Side-chain swaps in a nanobody designed against a MazG domain

The target is the NTP pyrophosphohydrolase MazG putative catalytic core domain-containing protein from a Prolixibacteraceae bacterium.

Target sequence: METVAVEGKSLNQLSELCHSIAKEKGFWDEKRNIGEALMLVVTELAEAMEAHRKQDDANFKEELADTFIRLLDLCGGLGIDIEEEIHQKTLVNKKRPYKHGKIC

Starting nanobody (VHH), numbered sequentially along the chain: QVQLVESGGGLVQPGGRLRLSCAASGFTDPIQLMQWYRQSPGTERELVAAIVILVGVTDYGDSVKGRFTISRDNAKTTVYLEMNSLKPEDTATYYCSAHTKLNQYWGRGTQVTVSS

Modelled complex:
């Protein structure tokens, strides 16, 4: 029995995994249109919004997973070190004032 | 049976205007994204415009930005491409495309010829 283990993988490792599967399925055989790839991420978020409105919790979680998969594939295809980008942004965010001050 | 049927193509003078339509039918899975592509003989297919059907977010190729507008009807089964300020380089076969979650579908195309 063959499984795909995602537990214990770093975000960069998951990005590489998602991208390798997309390549095997031919999604990167032609030059990838970045705008199209981003629009497809938007479609998964729109599906998540619909699932939330319908109180369909299982589908909501599935669409969030699809969103991450598409983003991680794109990062892998573009050679983006997404862990480093998140790390730098998290450092900035830890320095922000407490939200109770003014903004929700 | 899934179909994408383009219409509205034709011959127009430079500076003219055309409106293309793409009617989607027979889809059992929700259409997520619809697009217009174009191709001239000897060139690669080029993305012209795209719209996320559920929420109406749009994008355009650089060569048509500001001149072309993609839109959808209220039933979300037809998309349009309003083409203004047409130029000879806009001459191409225009194809409608639709993405469902797992598949991409194509229409047969409609010819647009801009002749000076």
């Amino acid at each position: 029995m063959e499984t795909v283990a995602v537990e214990g993988k770093s975000l960069n490792q998951l990005s590489e995994l998602c991208h390798s599967i997309a390549k095997e399925k031919g999604f990167w055989d032609e030059k990838r249109n970045i705008g199209e790839a981003l629009m497809l991420v938007v479609t998964e978020l729109a599906e998540a919004m619909e699932a939330h409105r319908k109180q369909d919790d299982a589908n909501f979680k599935e669409e969030l997973a699809d969103t991450f998969i598409r983003l991680l594939d794109l990062c892998g295809g573009l050679g983006i070190d997404i862990e480093e980008e998140i790390h730098q942004k998290t450092l900035v965010n830890k320095k922000r004032p407490y939200k109770h001050g003014k903004i929700c | 049976q899934v179909q994408l049927v383009e219409s509205g193509g034709g011959l127009v003078q430079p500076g003219g205007r055309l409106r293309l339509s793409c009617a989607a039918s027979g889809f059992t899975d929700p259409i997520q994204l619809m697009q217009w592509y174009r191709q001239s003989p000897g060139t690669e297919r080029e993305l012209v415009a795209a719209i996320v059907i559920l929420v109406g977010v749009t994008d355009y190729g650089d060569s048509v930005k500001g001149r072309f507008t993609i839109s959808r009807d209220n039933a979300k089964t037809t998309v349009y491409l309003e083409m203004n300020s047409l130029k000879p380089e806009d001459t191409a076969t225009y194809y409608c495309s639709a993405h469902t979650k797992l598949n991409q579908y194509w229409g047969r195309g409609t010819q647009v010829t801009v002749s000076s």

None of these binders has been made or assayed, and all structures and effects on binding are computed predictions.

Round 1. The nanobody receives Q32->R in CDR1 and Q104->R in CDR3. Q32 rests against target T43, while Q104 only grazes target E36. Predicted affinity rises, and this design becomes the parent sequence. R32 keeps the T43 contact and forms salt bridges with target E44, E47 and E63, and R104 pairs with E36. Long, positive side chains plausibly suit this acidic surface, although the share of each swap is unknown.

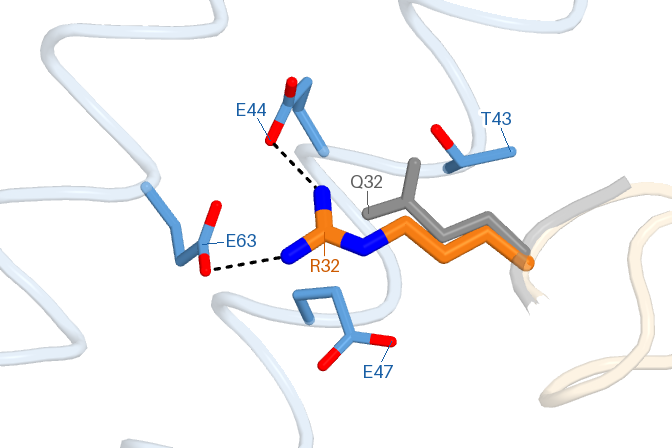
Q32->R beside target T43, E44, E47 and E63, with the old side chain in gray, the new one in orange and target residues in blue. Each close-up shows one of several predicted models, with close polar atoms joined by dashes; some don't hold up in repeat predictions, and the text doesn't count them.

Round 2. R32->N is combined with L54->M in CDR2. R32 bridges three target glutamates, and L54 lies against target A46, E47 and E50. Predicted binding is weaker, so the parent sequence stays. M54 touches the same residues as leucine, but N32 trades the salt bridges for a hydrogen bond to E47. The lost charge is the likelier cause, even though binder K101 gains a bridge to E47.

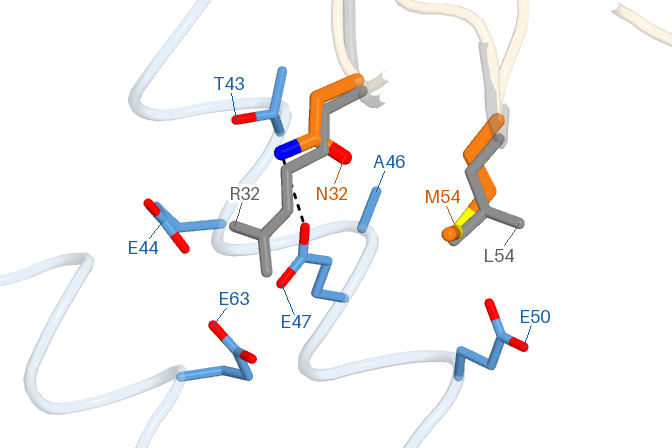
R32->N and L54->M with target T43, E44, A46, E47, E50 and E63.

Round 3. The swaps are L54->I, at the contact with target A46, E47 and E50, and K101->D in CDR3. K101 forms salt bridges with target E44, E63 and D66 and a backbone hydrogen bond to R70. The pair is expected to hurt and is dropped. I54 loses touch with E47, and D101 gives up the lysine's contacts while placing a negative charge near E44. Exchanging attraction for repulsion probably matters most.

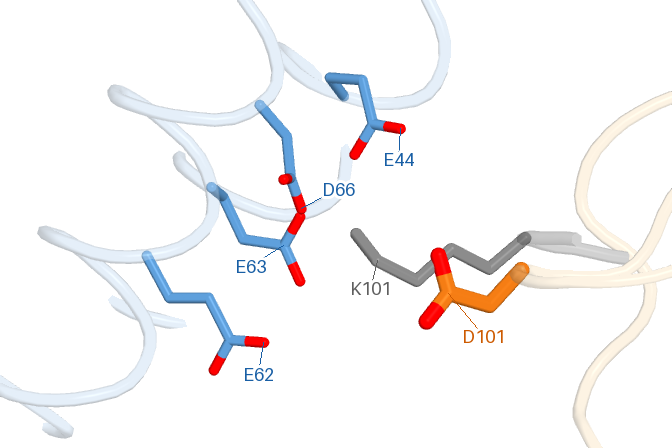
K101->D with target E44, E62, E63 and D66.

Round 4. This round pairs L33->Y in CDR1 with I51->L in CDR2. L33 sits on target M39 and L40, whereas I51 only brushes M39. Predicted affinity falls, and neither swap is kept. Y33 has the same partners as leucine, and L51 makes no lasting target contact. A large ring with a polar tip may fit this hydrophobic patch less well, but the contacts do not settle the cause.

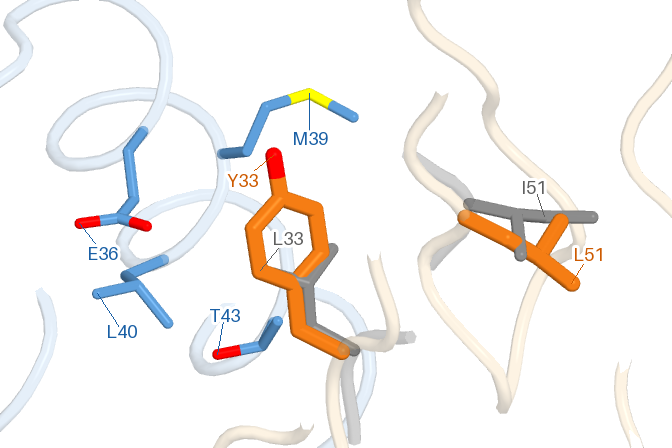
L33->Y and I51->L with target E36, M39, L40 and T43.

Round 5. L33->I alone alters the side chain on target M39 and L40. It is predicted to be deleterious, so leucine stays. I33 holds both contacts and adds target T43, but in CDR2, L54 loses target E47 and V55 loses target A46. Branching closer to the backbone may shift how the nanobody sits, despite the unchanged side-chain size.

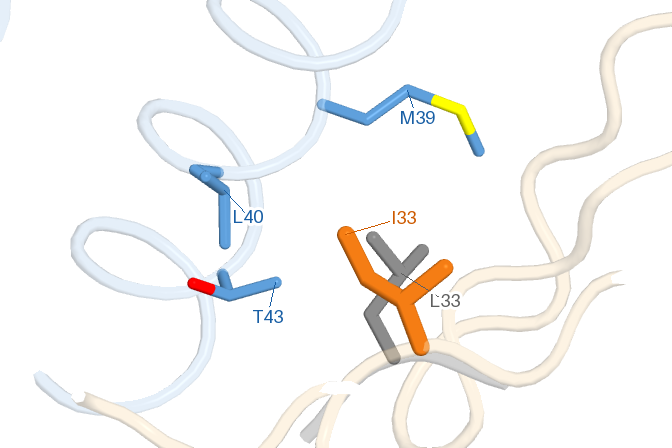
L33->I with target M39, L40 and T43.

Round 6. R32->D and R104->G replace the arginines that pair with target E44, E47 and E63 and with target E36, respectively. Predicted binding is much weaker, and the parent sequence is retained. D32 still touches target T43 but brings like charge close to E47, while G104 has no stable contact. Binder Q35 loses its hydrogen bond to E36, and K101 loses its bond to target R70 while gaining a bridge to E47. Removing two positive charges and adding a negative one likely explains the size of the effect.

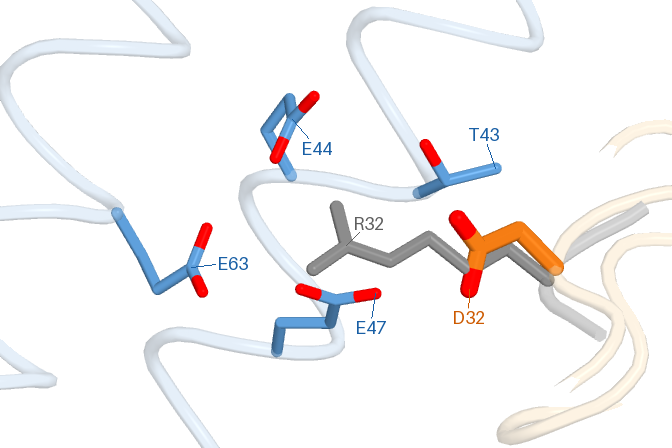
R32->D with target T43, E44, E47 and E63.

Round 7. L33->Y now accompanies V57->L in CDR2. Both original residues touch target M39, and L33 also meets L40. The combination is expected to hurt and is set aside. Y33 keeps both partners and L57 adds target V42, but binder D59 comes away from M39. Extra bulk may crowd the methionine, though tyrosine is again tested only alongside another swap.

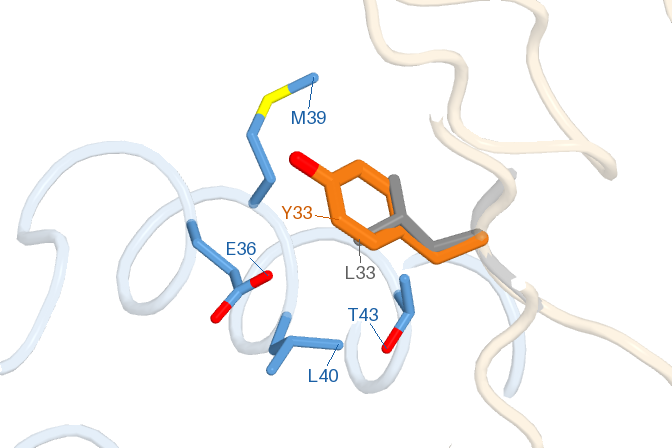
L33->Y with target E36, M39, L40 and T43.

Round 8. L54->F is made together with H99->L in CDR3. L54 covers target A46, E47 and E50, while H99 lies against target L40 and, in the parent's model, hydrogen-bonds to E36. Predicted affinity falls, leaving the parent sequence unchanged. F54 no longer reaches E47, and L99 keeps L40 but cannot form the hydrogen bond. Either loss could contribute.

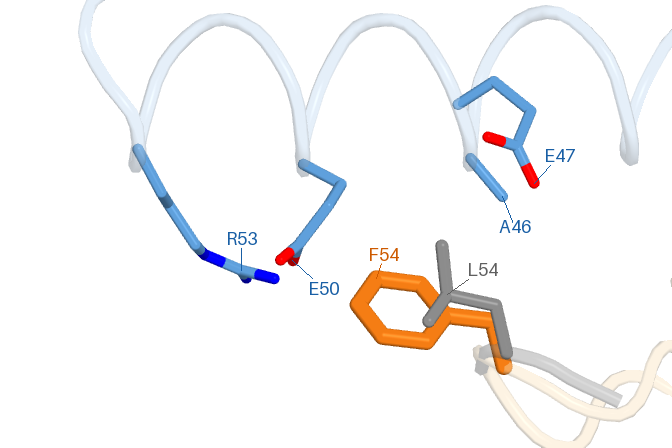
L54->F with target A46, E47, E50 and R53.

Round 9. P30->K in CDR1 and L102->Y in CDR3 change two residues that have no persistent target contact. The pair is predicted to be beneficial, and both swaps enter the parent sequence. K30 forms salt bridges with target E47 and E50, while binder R32 gives up its own bridge to E47. Y102 lightly touches target F27 in a loop. Bringing positive charge to another glutamate is a plausible reason, but the tyrosine or the removal of proline may also count.

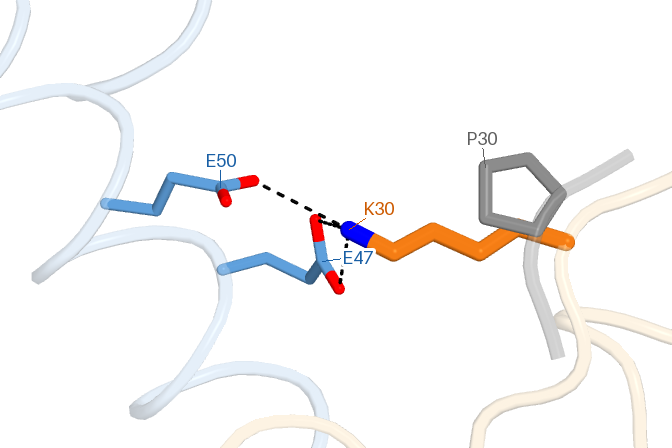
P30->K with target E47 and E50.

Round 10. R32->Q and R104->Q restore the starting glutamines. In the parent sequence, R32 touches target T43 and E47 and bridges E44 and E63, while R104 bridges E36. Predicted binding is weaker, so the arginines remain. Q32 hydrogen-bonds to T43, and Q104 makes only glancing contact with E36. Neutral amides appear to be poor substitutes for these charge pairs.

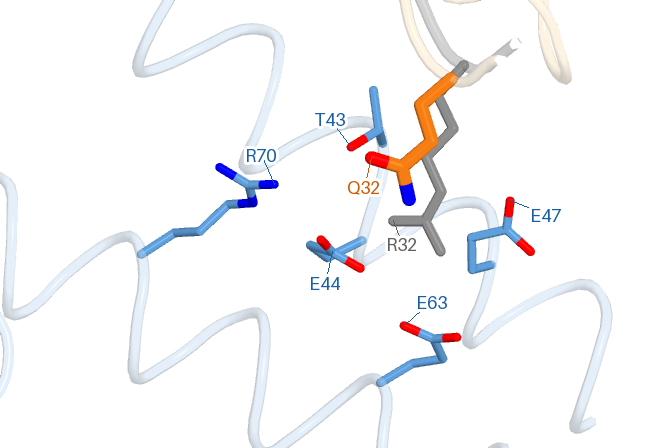
R32->Q with target T43, E44, E47, E63 and R70.

Round 11. R32->Q is tested alone, at the side chain that bridges target E44 and E63. Predicted affinity falls, and the swap is discarded. Q32 rests on target T43 and hydrogen-bonds to E47, but both bridges disappear and binder K30 loses E47. This isolates a preference for arginine over glutamine at position 32, probably owing to its charge and reach.

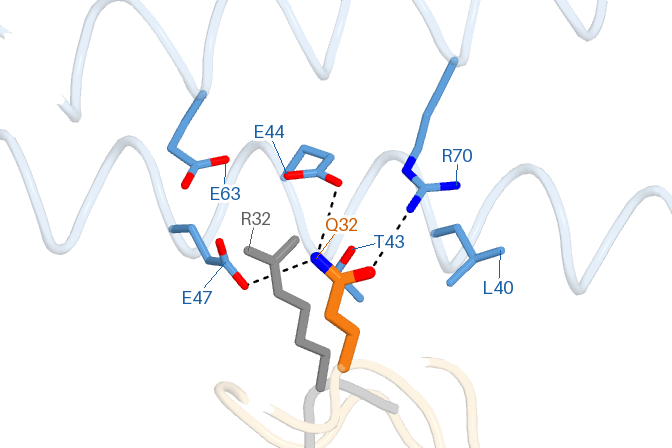
R32->Q with target L40, T43, E44, E47, E63 and R70.

Round 12. V52->F changes a CDR2 residue nestled among target M39, V42 and T43. The swap is predicted to be strongly deleterious, and valine is kept. F52 meets the same three residues, but binder Y37 loses its hydrogen bond to target E36, V55 leaves A46, and D59 leaves M39. Such scattered losses suggest that the ring is too large and props the interface apart.

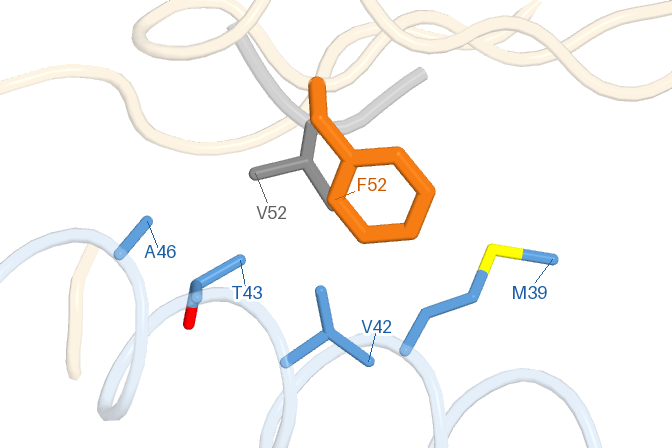
V52->F with target M39, V42, T43 and A46.

Round 13. D59->Y replaces a CDR2 aspartate that lies against target M39. This is expected to help, and Y59 joins the parent sequence. The tyrosine covers target G35 as well as M39. Binder L33, L47 and A50 also gain contacts, with target T43, N33 and M39, respectively. Glycine's lack of a side chain probably leaves room for the ring, and shedding a negative charge may be favorable near this acidic target.

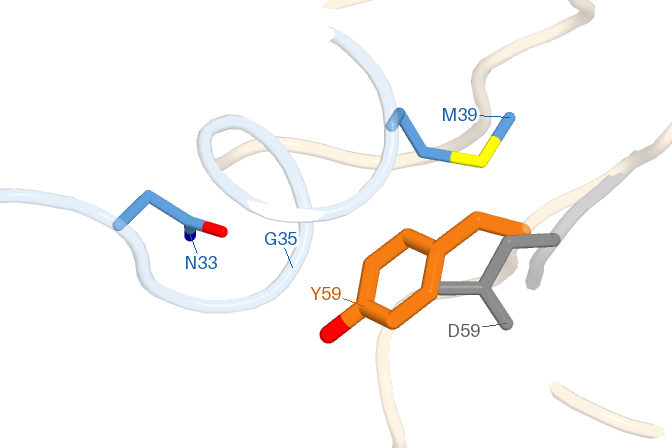
D59->Y with target N33, G35 and M39.

Round 14. Two CDR3 swaps, H99->F and N103->D, are made together. H99 now contacts only target L40, and N103 has no regular partner. Predicted binding is stronger, and both are carried forward. F99 lies against target E36 and L40, while D103 makes no steady contact and binder K30 loses its hold on target E47. A more hydrophobic ring beside L40 is the likelier explanation, although an indirect effect of D103 cannot be excluded.

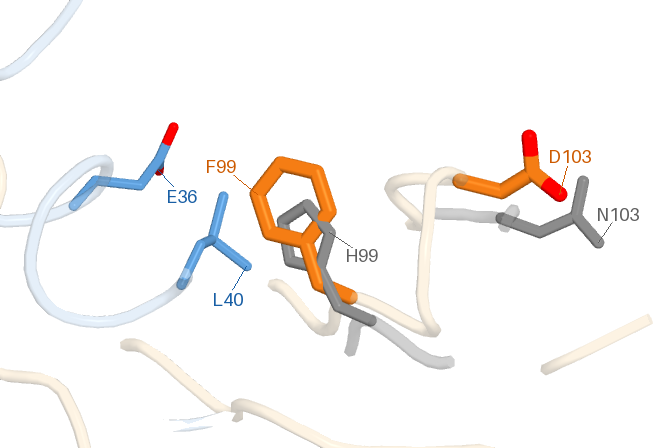
H99->F and N103->D with target E36 and L40.

Round 15. A50->E and V52->S alter CDR2, where A50 touches target M39 and V52 sits among M39, V42 and T43. Predicted affinity falls, so the parent sequence stands. Binder E50 still meets M39, but S52 only skims the valine's partners. Binder L33, L47 and Y59 also lose contacts, with target T43, E36 and M39, respectively. Serine probably underfills the site, and a carboxylate is a poor match for methionine.

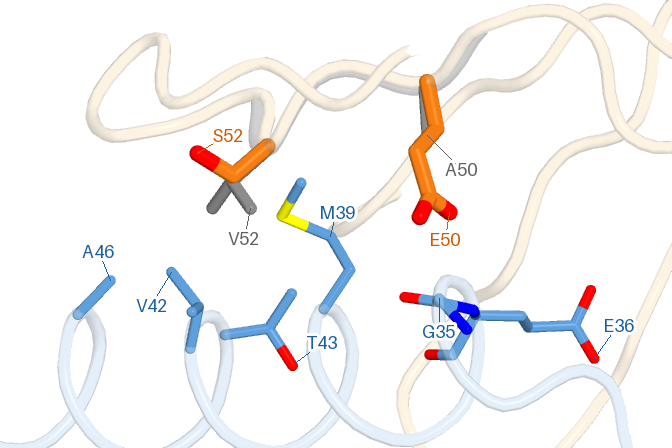
V52->S and A50->E with target G35, E36, M39, V42, T43 and A46.

Round 16. V57->M is paired with Y102->F. In the parent sequence, V57 contacts target M39 and V42, and Y102 rests on target F27. These swaps are expected to hurt and are not adopted. M57 retains only V42, F102 stays on F27, and binder L33 loses target T43. Looser packing around M39 may be responsible, though the missing tyrosine hydroxyl could also matter.

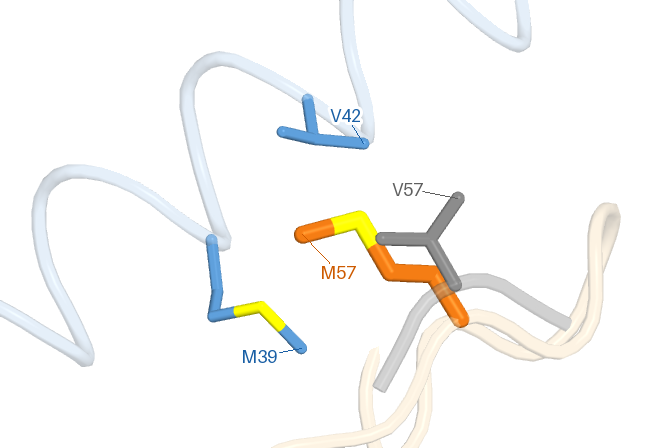
V57->M with target M39 and V42.

Round 17. L33->W changes the leucine lying across target M39, L40 and T43. Predicted affinity falls sharply, and the swap is rejected. W33 keeps M39 and L40 but exchanges T43 for E36. Binder Q35 loses both its packing and its hydrogen bond with E36, and L47 leaves target N33. The bulky indole seems to displace its neighbors, which a new bridge from binder K101 to target E62 does not offset.

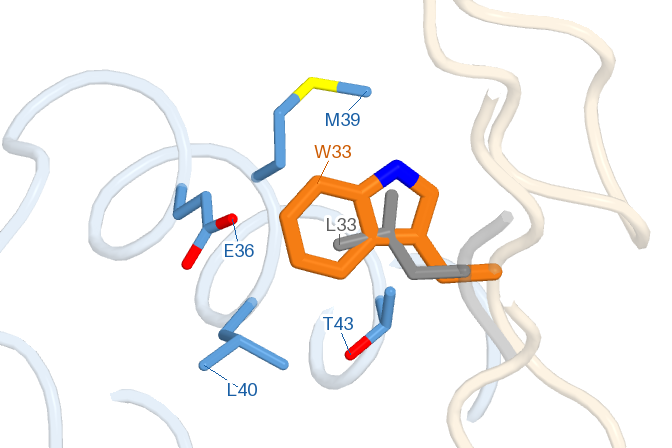
L33->W with target E36, M39, L40 and T43.

The best design is the parent sequence from round 14, carrying P30->K, Q32->R, D59->Y, H99->F, L102->Y, N103->D and Q104->R. Its predicted binding is much stronger than that of the starting nanobody, and its interface is modelled with confidence.

Final sequence: QVQLVESGGGLVQPGGRLRLSCAASGFTDKIRLMQWYRQSPGTERELVAAIVILVGVTYYGDSVKGRFTISRDNAKTTVYLEMNSLKPEDTATYYCSAFTKYDRYWGRGTQVTVSS

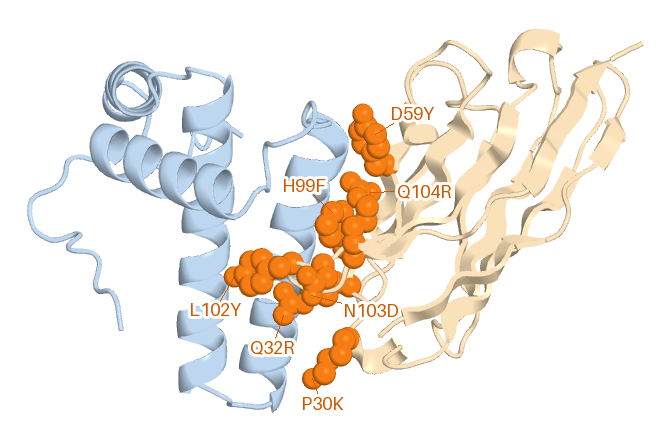
The whole final complex, with the target in pale blue, the binder in pale orange and the side chains that differ from the start as orange spheres.

For this target, the predictions favor closely fitted hydrophobic side chains flanked by long, positive ones. Binder R32 bridges target E44, E47 and E63, and K101 bridges E44, E63 and D66. R104 pairs with target E36, which also takes hydrogen bonds from binder Q35 and Y37. The case for K30 is less certain, since it arrives with another swap and its salt bridges do not persist in the final model.

The helical patch of target M39, L40, V42, T43 and A46 is best matched, among the variants tried, by compact aliphatic residues: binder L33, A50, V52, L54, V55 and V57. Aromatic rings are favored around it, with Y59 over target G35 and M39, F99 against E36 and L40, and Y102 on F27. Of these three, only Y59 is tested alone.

The predictions argue against acidic residues at binder positions 32 and 101, neutral replacements for the arginines, and large rings at 33 and 52. Even isoleucine at 33 is disfavored, as is the design with polar residues at 50 and 52. A swap that keeps its own contacts can still lower predicted affinity, and lost contacts elsewhere in the interface are often the best clue.